Scientist: The starting design is an antibody Fv against an ACT domain-containing protein from Sphingomonas.

Target: MRVTVTGAASTSLLLRVVNLVALHELAFATLAAELADGGMVIRLDLADGAPPAEASLEKLRALVEVATVELTAQTGR

Starting design: VH: QVQLQHSGGGLEQPGGSLRISCAASGFSLSDFYSSWVRQAPGKGLQWVSTIFPGGDTSHYADSVRGRFTVSRDTSKNMVYLQMNSLRVEDTALYYCVKGDDSQDFWGQGTLVTVSS VL: DIQMTQSPATLSVSPGETVTLSCRASQSIGGNLAWYRHKAGQAPMILVSGASKRASGAPARFSGSGYGTEFTLTITSLQSEDFAVYYCLQEDIYPRTFGQGTKVEVK

How does it sit?

Colleague: All structures and outcomes here are computed predictions, which real binding may not follow. Numbering is sequential along each chain. The third VL loop lies along target A62 to E65 and reaches R16 on a helix. VH Y33, F52, P53 and T57 cover target G7, A8, G38 and E65 to T68, while VH D101 sits near the like-charged E65.

Scientist: VL Y94 lies against target A62, L63 and V64, hydrogen bonding to the backbones of A62 and E65. Does Y94N do anything to binding?

Colleague: Yes, it greatly weakens predicted binding. Asparagine keeps the A62 bond and V64 contact and bonds to L63's backbone, but loses the E65 bond and other packing. Those losses may contribute, without proving that a ring is required.

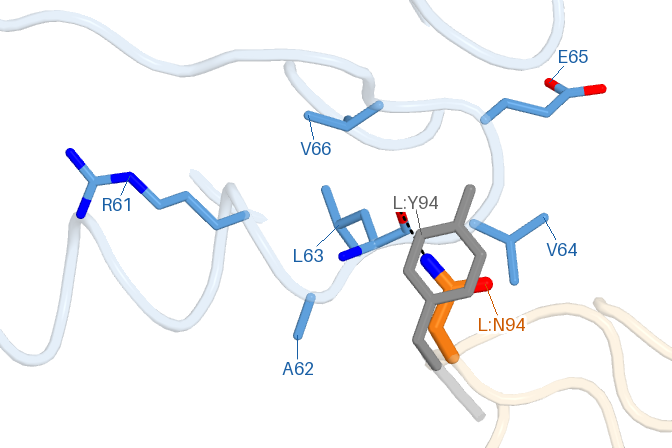
VL Y94N beside target R61 to V66, with the old side chain gray, the new one orange and target residues blue. Dashes in these pictures mark polar contacts in a single prediction; some don't hold up in repeat predictions, and the text doesn't count them.

Scientist: VL D92 makes a backbone-to-backbone hydrogen bond with target V64. Does D92L help or hurt?

Colleague: It's predicted to help, and joins the baseline, the best design so far. The backbone bond stays, while VH D101 gains a hydrogen bond to target T11, and VL N32 one to R16. Leucine adds no contact itself, so removing a charge may help the loops settle.

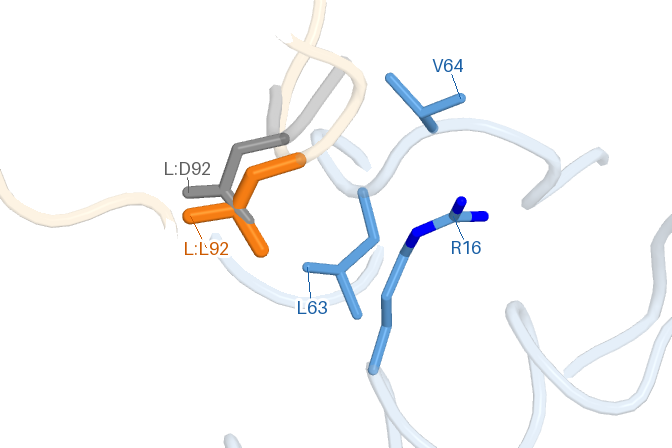
VL D92L with target R16, L63 and V64.

Scientist: VH T57 touches target A67, and VL E91 has a backbone hydrogen bond with R16. Do VH T57L and VL E91D undermine the baseline?

Colleague: Yes, badly, in the prediction. No reliable arrangement emerges, so contacts can't tell us which mutation is responsible.

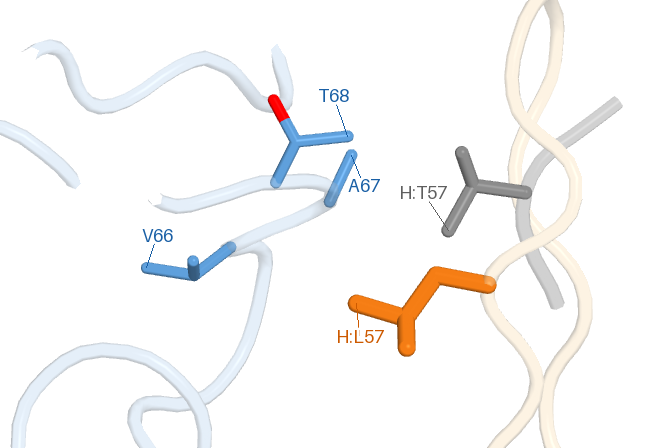
VH T57L with target V66, A67 and T68.

Scientist: VL L92 bonds to target V64's backbone, and VL R96 rests against V64. Should I expect better or worse binding from L92F with R96W?

Colleague: Much worse, as modelled. The Fv docks differently, with F92 at target A53 and E54 and W96 grazing A55. Two bulky rings may not fit around V64.

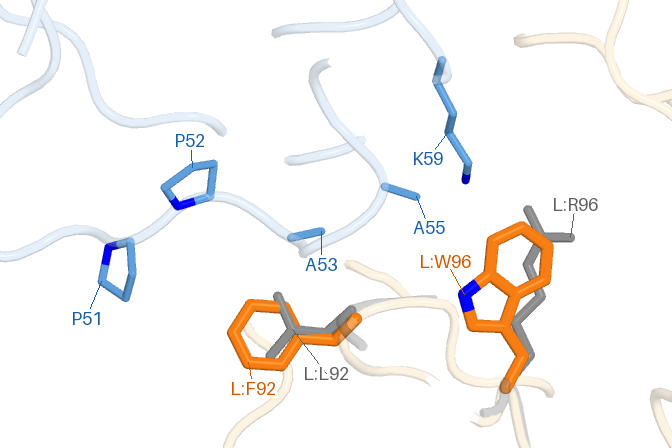
VL L92F and R96W near target P51, P52, A53, A55 and K59, with the old binder laid onto the new pose.

Scientist: VH D31 brushes target D37 and G38, and VH F52 covers E65, V66 and A67. Would D31S with F52Y be preferred?

Colleague: No, the baseline is expected to bind far better. The placement becomes uncertain. The added hydroxyl might be awkward against the target, but I can't separate the mutations.

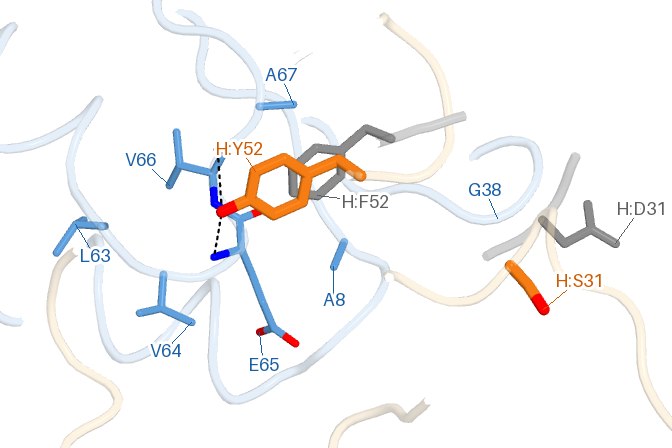
VH F52Y and D31S with target A8, G38 and L63 to A67.

Scientist: VH G54 has no steady contact, and VL Y94 still lines target A62 to E65. Do VH G54I and VL Y94D change binding?

Colleague: Yes, they strengthen predicted binding, and both enter the baseline. I54 settles against target T6, G7 and G39, VH P53 meets G38, and VH H59 touches A67 and bonds to its backbone. D94 keeps only the A62 bond and V64 contact. Glycines leave room for a hydrophobic side chain, so I54 may offset the lost ring, though neither mutation is isolated.

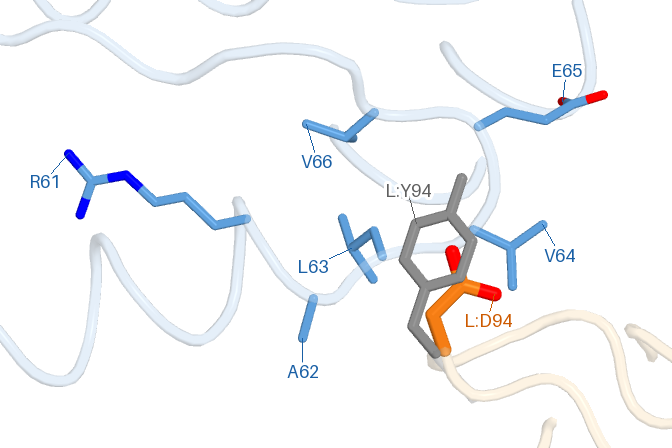
VL Y94D beside target R61 to V66.

Scientist: Back to VL E91, with its backbone bond to target R16. Does E91N help or hurt?

Colleague: Neither, by prediction, so E91 stays. Asparagine keeps the bond and touches target V64, while VH D101 loses its bond to T11's backbone and approaches E65. The glutamate's charge seems dispensable.

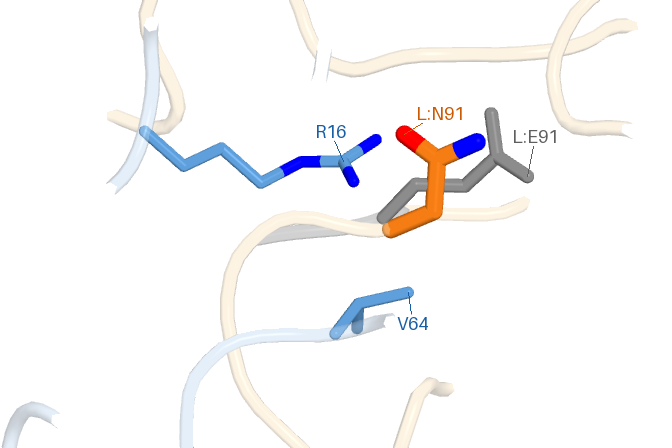
VL E91N with target R16 and V64.

Scientist: VH F52 covers target E65 to A67, VH T57 touches A67 and T68, and VL I93 grazes A62 and V64. Do F52V, T57L and I93M undermine that?

Colleague: Yes, predicted binding falls sharply. M93 reaches target K59 and L63, but V52 loses V66, L57 loses T68, and VH Y33 loses A8 and its hydrogen bond to E65. Thinner VH coverage probably contributes.

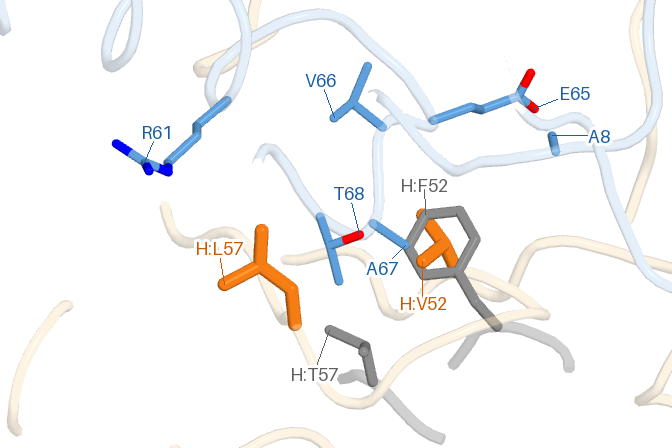
VH F52V and T57L with target A8, R61 and E65 to T68.

Scientist: VH Y33 touches target A8 and bonds to E65, VH F52 spans E65 to A67, and VL D94 meets A62 and V64. Is a design with Y33Q, F52L and D94N better or worse to order?

Colleague: Far worse for predicted binding. Q33 keeps the E65 bond but loses A8, L52 loses V66, and N94 adds a bond to L63's backbone. Hydrogen bonds apparently don't make up for the rings' packing, though the blame may be shared.

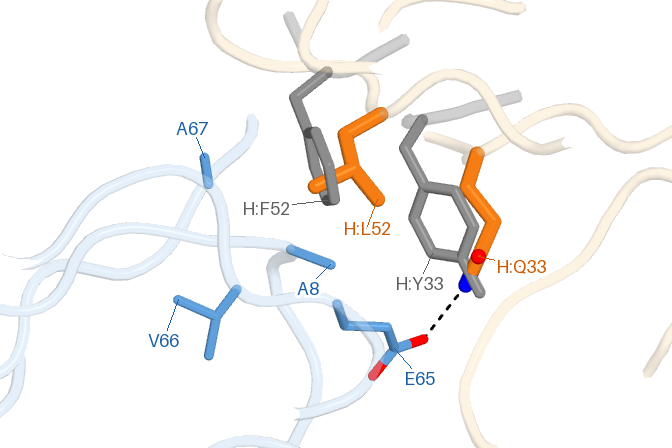
VH F52L and Y33Q with target A8 and E65 to A67.

Scientist: VH Y33 holds target A8 and E65, and VH I54 covers T6, G7 and G39. Would Y33A with I54V be preferred?

Colleague: No, the prediction strongly favors the baseline. A33 has no stable contact, and V54 only skims target D37. Both are probably too short to reach their patches.

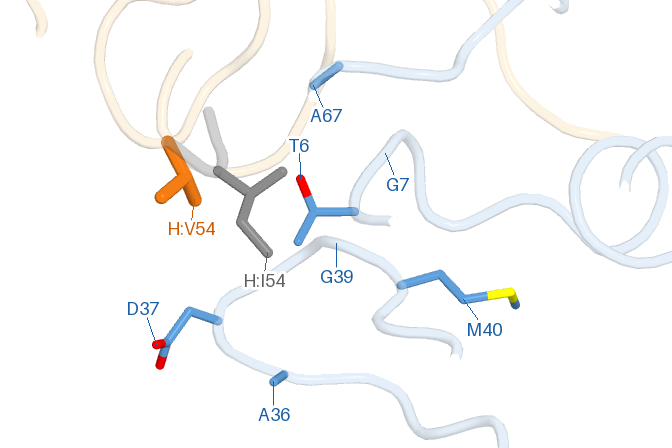
VH I54V with target T6, G7, A36, D37, G39, M40 and A67.

Scientist: In VL, G30 has no steady partner, N32 hydrogen bonds to target R16, and E91 has its backbone bond there. Do G30Y, N32Y and E91N do anything?

Colleague: Yes, they strengthen modelled binding, and all three join the baseline. Y30 reaches target L23, Y32 lies against R16, and N91 adds V64. VH D101 trades its S10 and T11 contacts for a salt bridge with R16, though it nears E65. E91N alone is neutral, so the tyrosines likely matter, and aromatic rings suit both leucine and arginine's flat, charged tip.

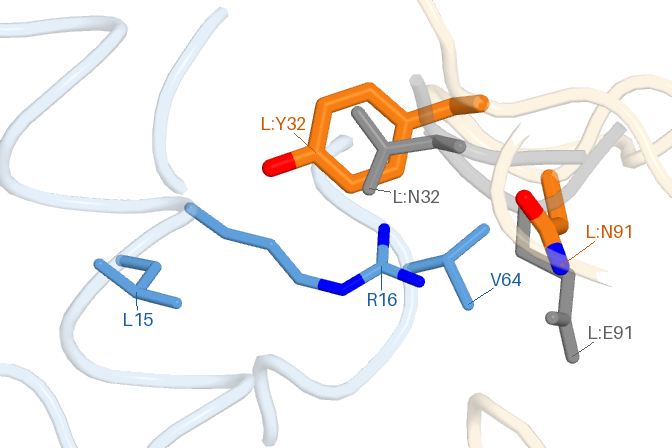
VL E91N and N32Y with target L15, R16 and V64.

Scientist: VH S30 brushes target G38, VH D100 brushes E65, and VL Y32 rests against R16. Do S30G, D100S and Y32I help or hurt?

Colleague: They're predicted to hurt considerably. G30 grazes target D37 and G38, S100 has no steady contact, and I32 still touches R16. Losing the ring may matter, but it isn't isolated here.

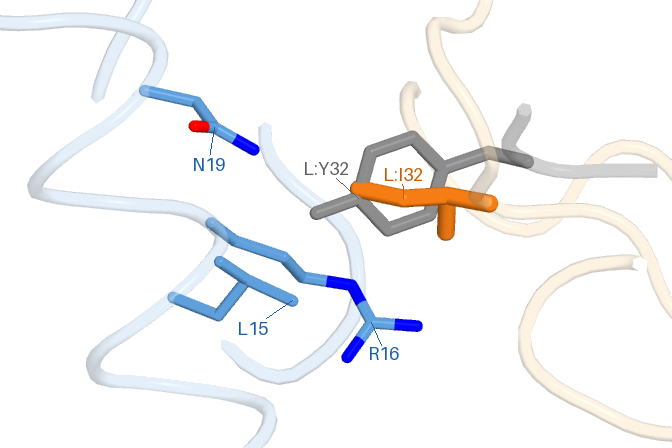
VL Y32I with target L15, R16 and N19.

Scientist: Does VL Y32L alone, changing that same contact with target R16, undermine the baseline?

Colleague: Yes, predicted binding drops. Leucine still touches R16, so contact alone seems insufficient. It can't offer the cation–π attraction that a ring can.

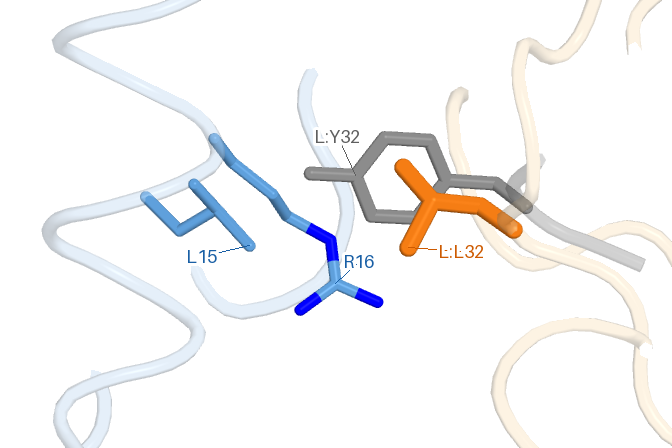
VL Y32L with target L15 and R16.

Scientist: VH Y33 engages target A8 and E65, and VH F52 now covers G7 as well as E65 to A67. Is Y33T with F52W better or worse?

Colleague: Much worse, as computed. W52 keeps that coverage and bonds to E65's backbone, but T33 retains only A8. Losing tyrosine's hold on E65 is a plausible cause, although tryptophan's bulk could contribute.

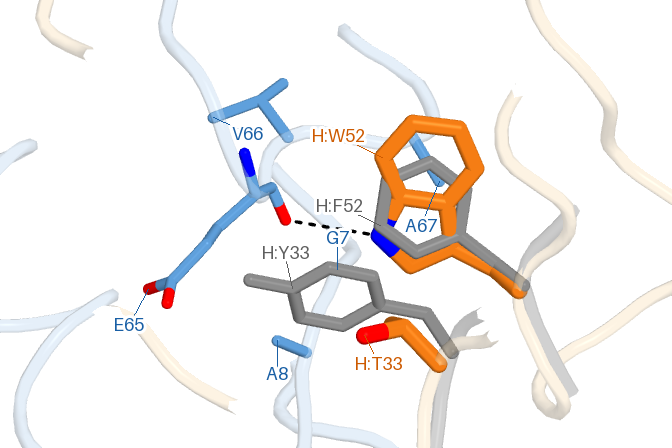
VH F52W and Y33T with target G7, A8 and E65 to A67.

Scientist: VH F52 spans that same patch, VH D100 grazes target E65, and VL L92 bonds to V64's backbone. Would F52M, D100E and L92N be preferred?

Colleague: No, the baseline is predicted to bind far better. N92 keeps its bond and E100 finds no steady partner. M52 loses target G7, and VH Y33 loses its E65 bond. Flexible methionine may support its neighbors less well than a ring, though the other mutations cloud this.

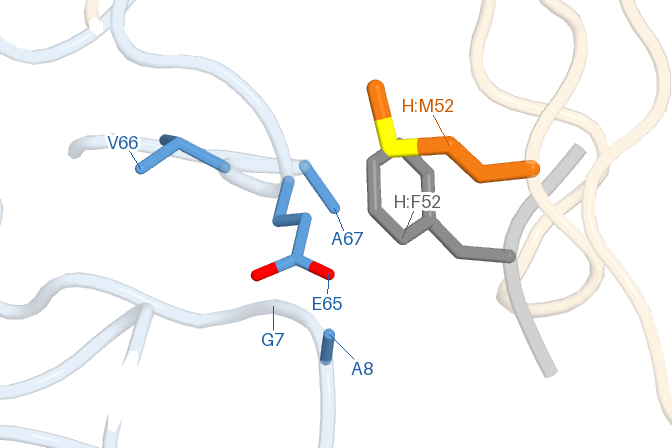
VH F52M with target G7, A8 and E65 to A67.

Scientist: VH Y33 contacts target A8 and E65, and VL Y32 contacts R16. Do VH Y33S and VL Y32V change binding?

Colleague: Yes, they greatly weaken predicted binding. S33 loses steady contact, V32 hardly reaches R16, and VH F52 loses G7. Shortening both side chains probably loosens both chains' grip.

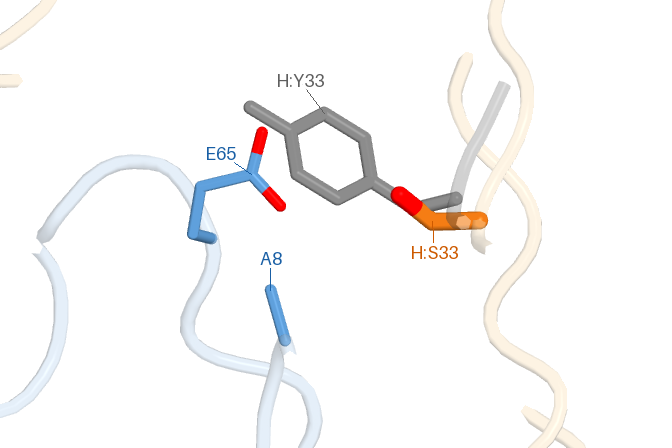
VH Y33S with target A8 and E65.

Scientist: Which design comes out best?

Colleague: The one with VH G54I and VL G30Y, N32Y, E91N, D92L and Y94D. Its interface is confidently modelled, and its predicted binding far exceeds the starting design's.

Final design: VH: QVQLQHSGGGLEQPGGSLRISCAASGFSLSDFYSSWVRQAPGKGLQWVSTIFPIGDTSHYADSVRGRFTVSRDTSKNMVYLQMNSLRVEDTALYYCVKGDDSQDFWGQGTLVTVSS VL: DIQMTQSPATLSVSPGETVTLSCRASQSIYGYLAWYRHKAGQAPMILVSGASKRASGAPARFSGSGYGTEFTLTITSLQSEDFAVYYCLQNLIDPRTFGQGTKVEVK

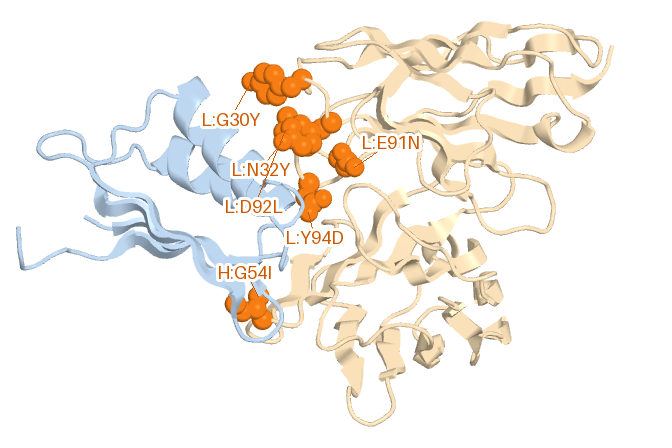
The final complex, with the target pale blue, the binder pale orange and side chains that differ from the start as orange spheres.

Scientist: So what does this target want?

Colleague: The predictions favor tyrosine at VH 33 for target A8 and E65, phenylalanine at VH 52 over G7 and E65 to A67, and hydrophobic isoleucine at VH 54 by T6, G7 and G39. On the helix, they favor tyrosines at VL 30 and 32 for L23 and R16, with VH D101 supplying a salt bridge. VL 92 and 94 grip V64 and A62 through backbone bonds, with leucine preferred to aspartate at 92, while VL 91 accepts glutamate or asparagine.

They disfavor aliphatic replacements at VL 32, asparagine at VL 94, and paired bulky rings at VL 92 and 96. Every design replacing VH Y33 or F52 also fares far worse, though always with other mutations, so keeping both is the cautious choice.